# An antibody Fv against a bacterial PUA domain-containing protein

Let's begin with the surface the antibody covered. Our target was a bacterial PUA domain-containing protein, and the site spanned a helix near its N-terminus, two loops and the C-terminal end of the chain.

The target sequence: MPKKGLAARERWIAFGTKPKGRISVDDGAKEALLNGKSLLSVGITVLEGNFETGDIVSVIDRESSEFARGKAGLSSKQLDKVKGSRYDKEIIHRDNIVIL

The starting Fv: VH: DVQLQESGPSLVKPSQTLSLTCSVTGDSVTSNAWSWIRKFPGNRLEYMGYVIRSGATVYNPSLKSRISITRDTSKNQYYLDLNSVTTEDTATYYCANKNKGYWGQGTLVTVSA VL: DIVLTQSPATLSVTPGNSVSLSCRASQSVSWSLHWYQQKSHESPRLLIKFVKNLKSGIPSRFSGSGSGTDFTLSINSVETEDFGMYFCQQTDDDSFTFGGGTKLEIK

The predicted pose of the binder on its target:
């Protein structure tokens, strides 16, 4: 029986709730996300808002355009400690990213 | 350069469906988000809805039962269908790139018997 | 629905002077407030995203400020090319409501 989980997940991530925060990324991270890759900590430049693991966040490019939304894999406090540097896990898994 | 051009009828009768086409050049209709916006007489703007890269749509709740936005990737076009129009739907209709803020030149549609 | 009220409806200014245009939201829109300009016989163009972020190519005499419910577009030393309509827009909910506009005209 085919599942409708992918379409429902996409709608929930993109439209189902207001984002709890905004993650600004550099051009390399934007290119990676547009090519279906996960968001990594090294590509993050600015964090705004307070969010927990599992919350929806906006992903913002260098021109201040929201080009994606995603389900955060870390809280804002945890992410603030690692942003801009290496970290072992993706910040938002590719399956939890919707390109707008 | 991205360019957007609206096309369709300039006159539609009440109760019919208003159907417009936006032709996109300089970008792929499947690589960005695309909007429809209208401007009523008297300079009031109304955002109608948009479609994202995946084909998912979001509509203004005020239009939700009447509006449909679709795409044709082979023609690099996207479309507006607005059902059951009345004279209150008379407006200039714009297509736009949602994220980059590029708008077409607009097309006036008059709804009249 | 979130209502955006722009004031004044018309603002007359002598070129070289500065002006401020107001946009007030009926409820908080956080930082999801944007500004457009529309000159006669032209399509609207985006000036400012997210309250204060100037779109590339827009002159630095334009600036934005505010948060929550009260927002301002400022134009320092108005030039003749600046006359036209100015609209605010919120994107906090799915209606993406526009304000009613302020007409900037020569005094």
């Amino acid at each position: 029986m085919p599942k409708k989980g992918l379409a429902a997940r996409e709608r929930w991530i993109a439209f189902g709730t207001k984002p709890k925060g905004r993650i600004s990324v550099d051009d390399g991270a934007k290119e990676a996300l547009l090519n279906g890759k996960s968001l990594l900590s090294v590509g993050i430049t600015v964090l705004e808002g307070n969010f927990e693991t599992g919350d929806i966040v906006s992903v913002i490019d260098r021109e201040s355009s929201e080009f994606a939304r995603g389900k955060a894999g870390l809280s804002s406090k945890q992410l603030d400690k690692v942003k801009g540097s290496r970290y072992d896990k993706e910040i938002i898994h590719r399956d939890n990213i919707v390109i707008l | 350069d991205v360019q957007l051009q609206e096309s369709g009828p300039s006159l539609v009768k009440p109760s019919q469906t208003l159907s417009l086409t936006c032709s996109v050049t300089g970008d792929s209709v499947t690589s960005n988000a695309w909007s429809w916006i209208r401007k009523f007489p008297g300079n009031r703007l109304e955002y109608m809805g948009y479609v994202i890269r995946s084909g998912a749509t979001v509509y203004n709740p005020s239009l939700k039962s009447r509006i449909s936005i679709t795409r044709d990737t082979s023609k690099n076009q996207y479309y507006l269908d607005l059902n059951s129009v009345t004279t209150e739907d008379t407006a200039t209709y714009y297509c736009a790139n949602k994220n980059k803020g590029y708008w077409g030149q607009g097309t006036l549609v008059t709804v009249s018997a | 629905d979130i209502v955006l009220t722009q004031s004044p409806a018309t603002l007359s200014v002598t070129p070289g002077n500065s002006v401020s245009l107001s946009c007030r939201a009926s409820q908080s829109v956080s930082w999801s407030l944007h500004w457009y300009q529309q000159k006669s016989h032209e399509s609207p163009r985006l000036l400012i995203k997210f309250v204060k972020n100037l779109k590339s190519g827009i002159p630095s005499r334009f600036s934005g400020s505010g948060s929550g419910t009260d927002f301002t577009l400022s134009i320092n030393s108005v030039e003749t090319e600046d006359f036209g309509m100015y609209f605010c827009q919120q994107t906090d909910d799915d209606s993406f409501t526009f304000g009613g506009g302020t007409k900037l005209e020569i005094k």

Numbering is sequential along each chain; H: and L: mark the antibody's heavy and light chains, and unprefixed residues belong to the target. Every structure and outcome here was computed, with no assay behind any verdict.

At the outset, CDR-H2 covered Glu10, Arg11, Phe15, Ile99 and Leu100. CDR-H3 and CDR-L2 met Ser65 and Ser64, and CDR-L3 reached Lys18. Each mutant was built on, and compared with, the best design so far, which I'll call the parent.

## 1. One position in CDR-H3

H:Lys98→Arg was predicted to boost binding and became the parent. The lysine had made no steady contact, whereas arginine formed a salt bridge with Glu66, and L:Trp31 settled against Pro19. The bridge probably outweighed any repulsion from nearby Arg69.

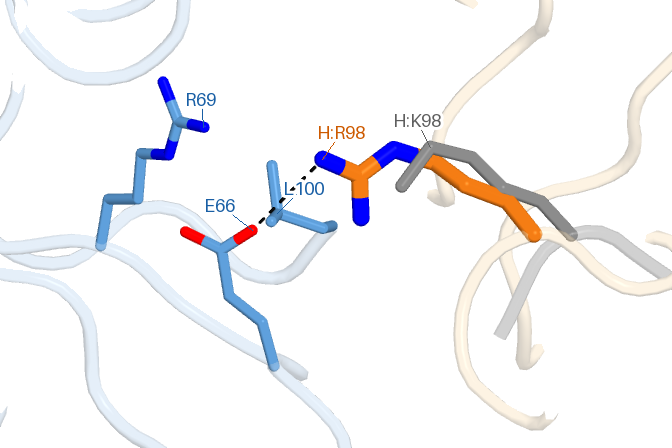
H:Lys98→Arg near Glu66, Arg69 and Leu100, with the old side chain gray, the new one orange and target residues blue. In every panel, a dashed line is a polar contact in that particular model; the text goes by what most predictions agree on, which may be fewer bonds.

## 2. Two positions in CDR-H2

H:Arg53→Lys/H:Thr57→Ala ranked lower, so the parent stayed. Lysine still lay against Ile99 but lacked arginine's hydrogen bond to the Leu34 backbone, while H:57 only grazed the target either way. The missing bond may have mattered, though the mutations weren't separated.

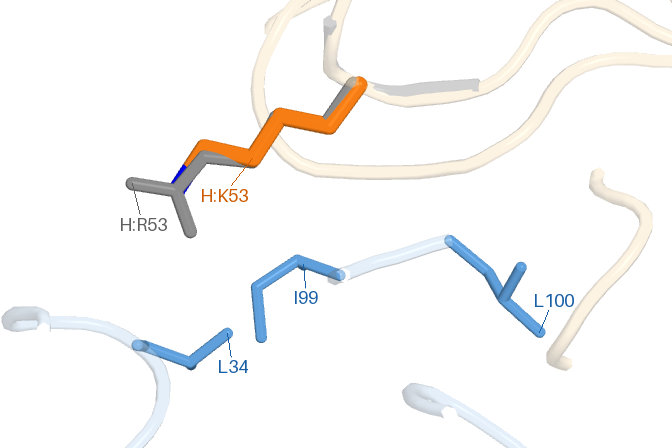
H:Arg53→Lys near Leu34, Ile99 and Leu100.

## 3. Both CDR3 loops

H:Lys100→Gly/L:Asp92→Leu/L:Asp94→Ala outperformed the parent in silico, and all three were carried forward. Notice that L:92 gave up a salt bridge with Lys18, keeping only packing, which leucine can make against a lysine's hydrocarbon stem. H:100 lost a faint touch on Ser65, and L:94 had no steady contact before or after. Elsewhere, H:Arg53 moved its hydrogen bond to the Leu100 backbone, and H:Tyr50 and H:Ser54 lost contacts. No single mutation can take the credit.

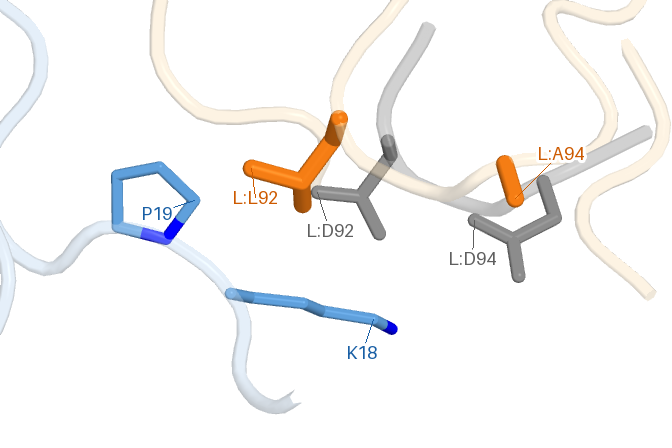
L:Asp92→Leu/L:Asp94→Ala near Lys18 and Pro19.

## 4. CDR-H2 and the light framework

H:Ser54→Gly/H:Ala56→Arg/L:Lys49→Asp was far less likely to bind, by the model, and was dropped. In the parent, the two small heavy-chain residues had sat by Leu6, and L:Lys49 against Ser64. The mutant could not be placed reliably, so crowding by arginine, or repulsion between aspartate and Glu63, remained guesses.

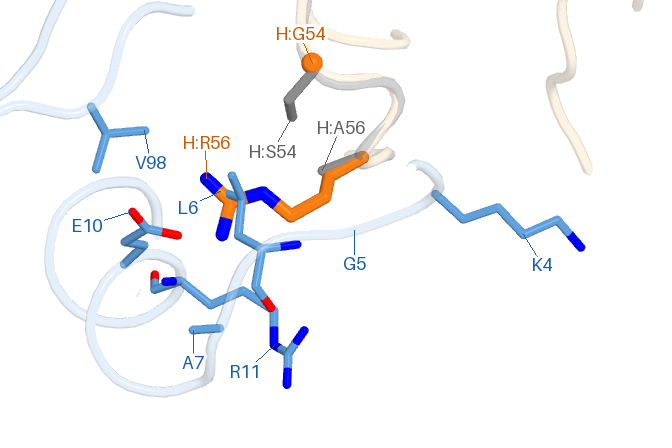
H:Ala56→Arg/H:Ser54→Gly laid onto the parent's pose, near Leu6, Glu10 and Arg11.

## 5. CDR-H2 and CDR-L1

H:Val58→Phe/L:Ser30→Asn/L:Ser32→Ala ranked about level with the parent, which was retained. Phenylalanine leaned on Phe15 as valine had, L:Asn30 merely brushed Pro19, and L:32 stayed out of contact. H:Tyr50, H:Ala56 and H:Thr57 gained contacts on the helix, while H:Asn99 lost its packing on Ser65.

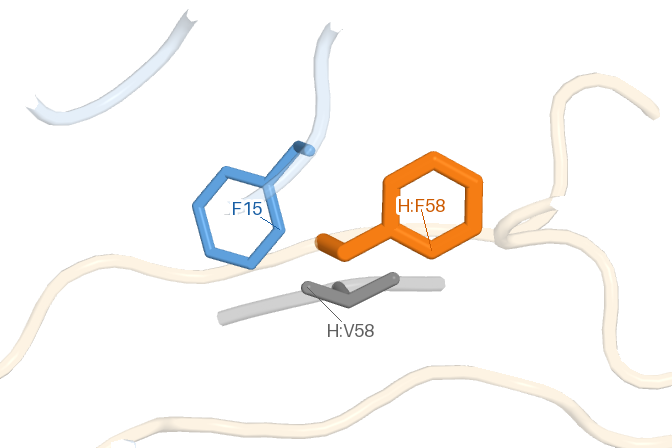
H:Val58→Phe beside Phe15.

## 6. The CDR2 loops

H:Ile52→Phe/H:Ser54→Met/L:Phe50→Leu was predicted to bind much more weakly and went no further. Isoleucine had bridged Leu6, Phe15 and Leu100; phenylalanine missed Phe15, and neighbouring H:Arg53 stopped packing on Leu100. Methionine rested on Leu6, and L:Leu50 kept the old ring's partners, Arg22, Ile60 and Ser64. A poorer fit at H:52 was one plausible cause.

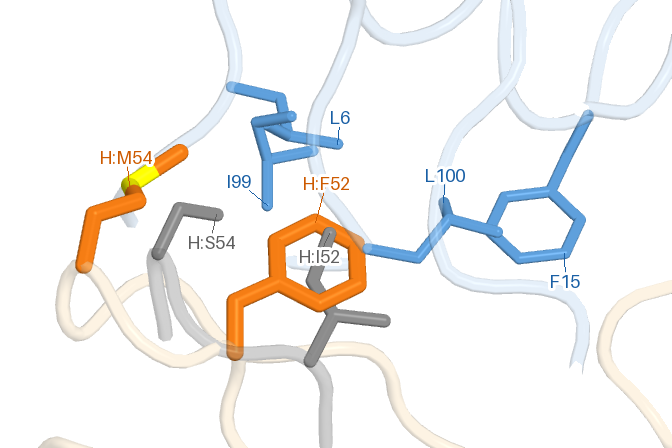
H:Ile52→Phe/H:Ser54→Met near Leu6, Phe15 and Leu100.

## 7. Three separate regions

H:Gly55→Gln/L:Lys49→Glu/L:Leu92→Gln underperformed heavily in silico and was set aside. H:55 lost its light touch on Lys4, and L:Gln92 still met Lys18. At L:49, packing on Ser64 gave way to a hydrogen bond with Ser65, and two other packing contacts on that loop disappeared. With Glu63 and Glu66 flanking those serines, an acid may have been unwelcome.

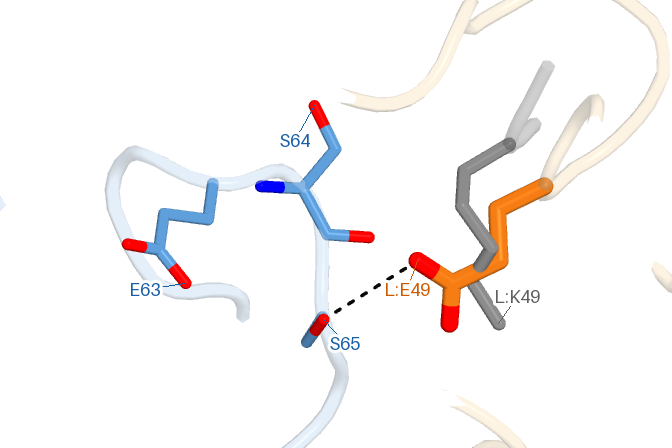
L:Lys49→Glu near Glu63, Ser64 and Ser65.

## 8. An aromatic residue in CDR-H3

H:Arg98→Phe was predicted to diminish binding, and the arginine stayed. The ring found Leu100 but could not form the Glu66 salt bridge. Because this mutation came alone, it suggested that the charge pair was worth more than hydrophobic contact here.

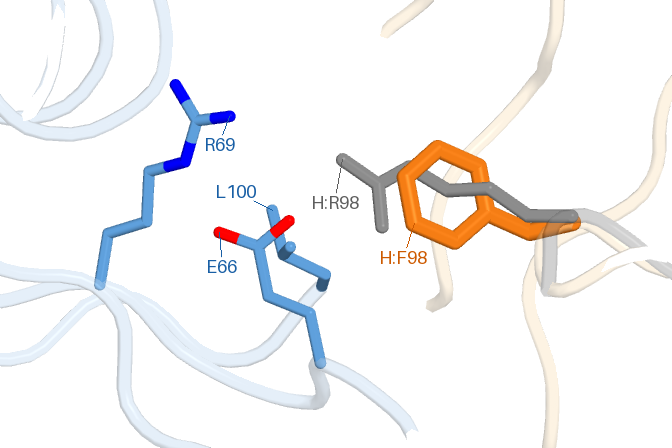
H:Arg98→Phe near Glu66, Arg69 and Leu100.

## 9. Three conservative exchanges

H:Ile52→Val/H:Arg98→Lys/L:Phe50→Leu ranked below the parent and was discarded. This time lysine did reach Glu66, and L:Leu50 again kept its partners. The shorter valine, however, held only Leu100, letting go of Leu6 and Phe15. That was the clearest loss, though not a proven cause.

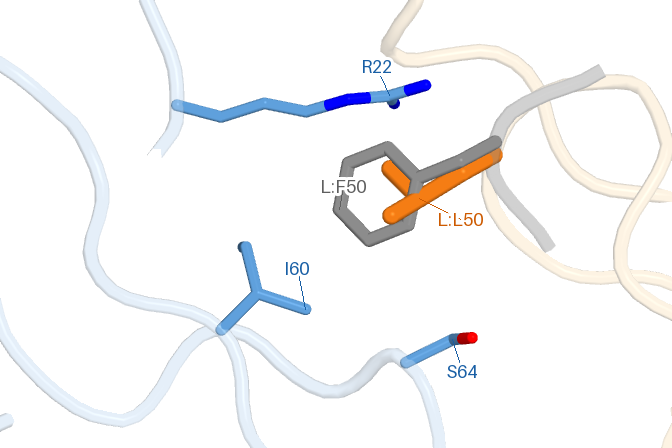
L:Phe50→Leu near Arg22, Ile60 and Ser64.

## 10. Three aromatic substitutions

With H:Ala33→Phe/H:Ile52→Trp/L:Leu92→Tyr, the Fv was predicted to bind far more weakly, and the parent stood. No dependable binding arrangement emerged. H:Ala33, in CDR-H1, and H:Ile52 had both bordered Leu100, so two large rings may have overfilled that space. The effect of tyrosine, replacing a Lys18 contact, was unknown.

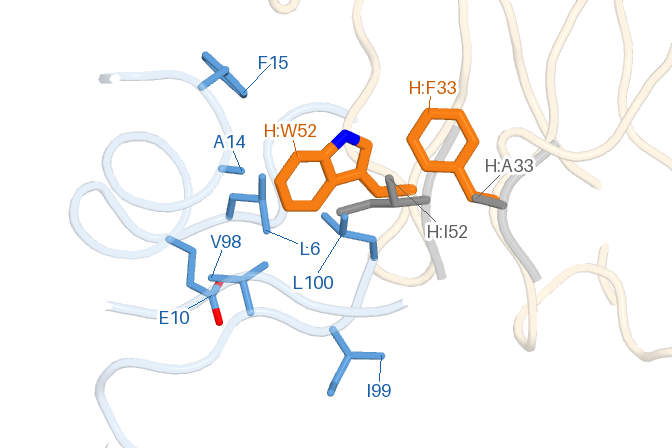
H:Ile52→Trp/H:Ala33→Phe near Leu6, Phe15 and Leu100.

## 11. One position in CDR-H2

H:Val58→Phe by itself left predicted binding essentially unchanged and was not adopted. Either side chain rested on Phe15. H:Tyr50 and H:Ala56 joined in, and H:Ser54 hydrogen-bonded to Glu10, yet these extra contacts brought no clear advantage.

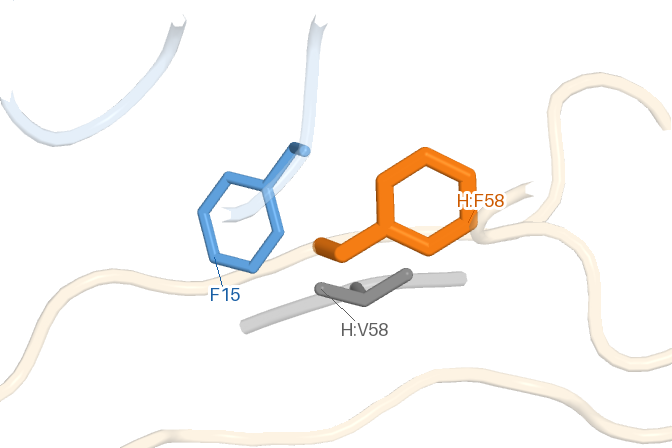
H:Val58→Phe next to Phe15.

## 12. CDR-H2, CDR-H3 and CDR-L2

H:Gly55→Phe/H:Asn99→Leu/L:Phe50→Asn ranked far lower and was abandoned. H:Phe55 only skimmed Lys4 and Gly5. H:Leu99 lay against Ser65 and Glu66 but could not make asparagine's hydrogen bond to the Glu66 backbone. L:Asn50 hydrogen-bonded to Arg22 and the Ser64 backbone while losing Ile60. Apparently the new polar contacts did not repay what was lost.

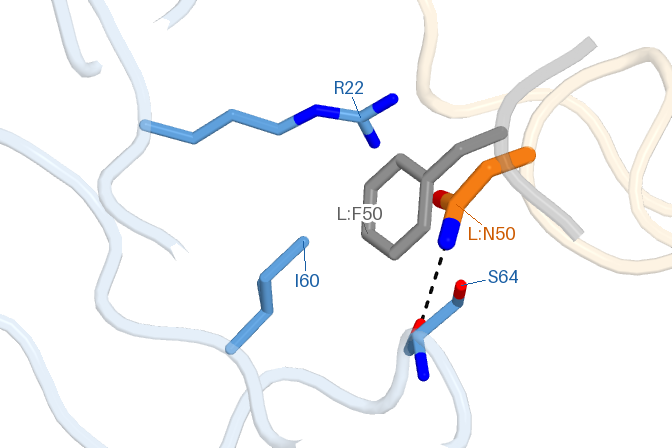
L:Phe50→Asn near Arg22, Ile60 and Ser64.

## 13. CDR-H1 and the CDR3 loops

By the model, H:Ala33→Met/H:Arg98→Phe/L:Thr91→Asp was much less likely to bind, so nothing was kept. Methionine pressed on Leu100, but the Glu66 salt bridge vanished, H:Arg53 left Ile99, and L:91 lost its slight contact with Arg69. The drop exceeded that of H:Arg98→Phe alone, implicating at least one of the other two.

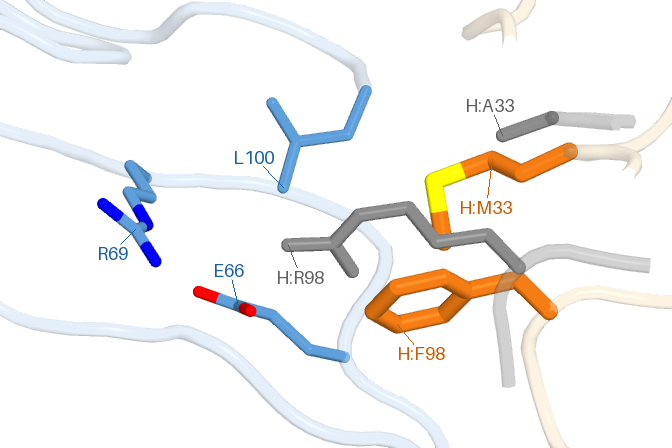
H:Arg98→Phe/H:Ala33→Met near Glu66, Arg69 and Leu100.

## 14. CDR-H2, CDR-L2 and CDR-L3

H:Gly55→Val/L:Phe50→Leu/L:Asp93→Asn underperformed in silico, leaving the parent in place. All three positions kept their partners, including marginal touches from H:55 to Lys4 and L:93 to Lys18. The contacts did not explain this result.

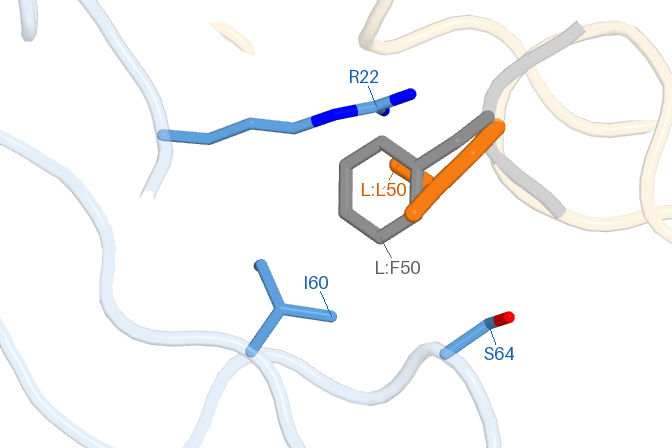
L:Phe50→Leu beside Arg22, Ile60 and Ser64.

## 15. A branched residue in CDR-H3

H:Asn99→Ile was predicted to weaken binding and was not retained. Asparagine had nestled against Ser65 and hydrogen-bonded to the Glu66 backbone; isoleucine made no steady contact. L:Asn53 also lost its hydrogen bond to Ser64. As in mutant 12, this loop seemed to prefer a polar partner at H:99.

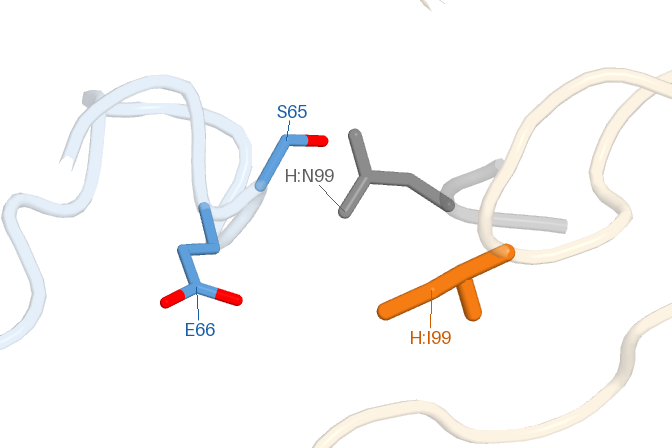
H:Asn99→Ile near Ser65 and Glu66.

## 16. CDR-H2 and CDR-L3

H:Val58→Phe/L:Ser95→His was predicted to bind more tightly and became the parent. H:Phe58 met Phe15, with the same gains around the helix as in mutant 11, while L:95 made no steady contact as either residue. Since phenylalanine alone had been neutral, the benefit presumably came from histidine or the pairing, in a way the contacts did not reveal.

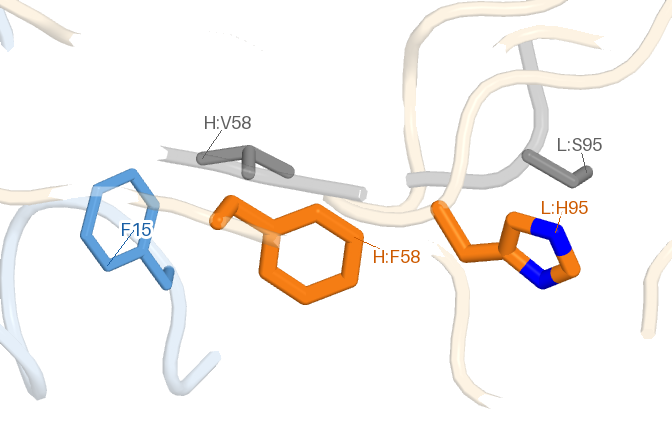
H:Val58→Phe/L:Ser95→His, shown with Phe15.

## 17. One light framework position

L:Lys49→Asn ranked about the same, so lysine remained. It had packed against Ser64 and hydrogen-bonded to Ser65 and the Glu63 backbone. Asparagine bonded to the Ser64 backbone instead, and L:Lys55 picked up Glu63, perhaps compensating. A positive charge at L:49 therefore seemed dispensable.

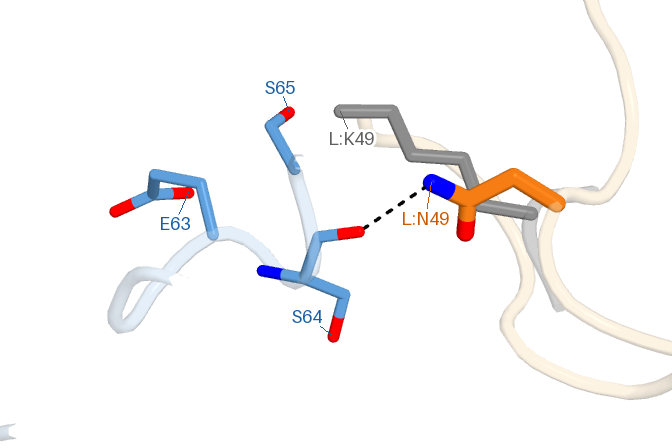
L:Lys49→Asn near Glu63, Ser64 and Ser65.

## The overall best design

Mutant 16 finished on top, ranking far above the start with a confidently predicted interface. It carried H:Val58→Phe/H:Lys98→Arg/H:Lys100→Gly/L:Asp92→Leu/L:Asp94→Ala/L:Ser95→His.

Its sequence: VH: DVQLQESGPSLVKPSQTLSLTCSVTGDSVTSNAWSWIRKFPGNRLEYMGYVIRSGATFYNPSLKSRISITRDTSKNQYYLDLNSVTTEDTATYYCANRNGGYWGQGTLVTVSA VL: DIVLTQSPATLSVTPGNSVSLSCRASQSVSWSLHWYQQKSHESPRLLIKFVKNLKSGIPSRFSGSGSGTDFTLSINSVETEDFGMYFCQQTLDAHFTFGGGTKLEIK

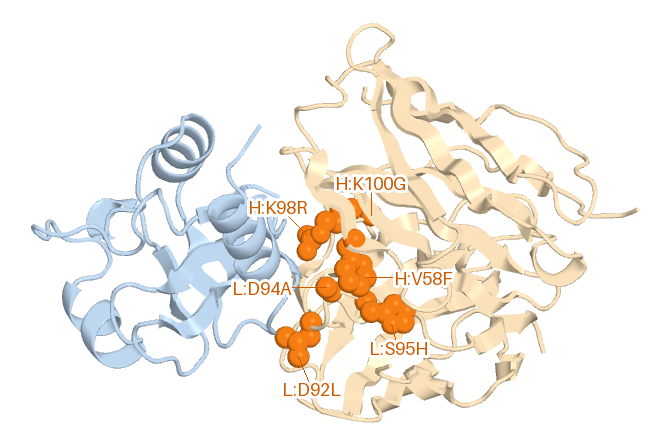
The final complex, with the target pale blue, the binder pale orange and side chains that differ from the start as orange spheres.

So what did this target want? The clearest evidence came from CDR-H3, where the predictions favored arginine at H:98 to pair with Glu66, and asparagine at H:99 to hydrogen-bond to its backbone. Hydrophobic replacements ranked lower at both.

Over Phe15, Ile99 and Leu100, the preferred design kept isoleucine at H:52 and arginine at H:53, with small residues at H:33 and H:54 to H:56. H:58 accepted valine or phenylalanine. On the light chain, it kept phenylalanine at L:50 over Arg22 and Ile60, and lysine or asparagine served at L:49. Leucine at L:92 covered Lys18 without a salt bridge, and H:Gly100, L:Ala94 and L:His95 came with predicted gains, though none was tested alone.

The predictions argued against acids at L:49, extra bulk at H:33 and H:54 to H:56, and replacing H:Ile52 or L:Phe50. Those warnings all came from combined mutations, so hold them more loosely than the lessons from CDR-H3.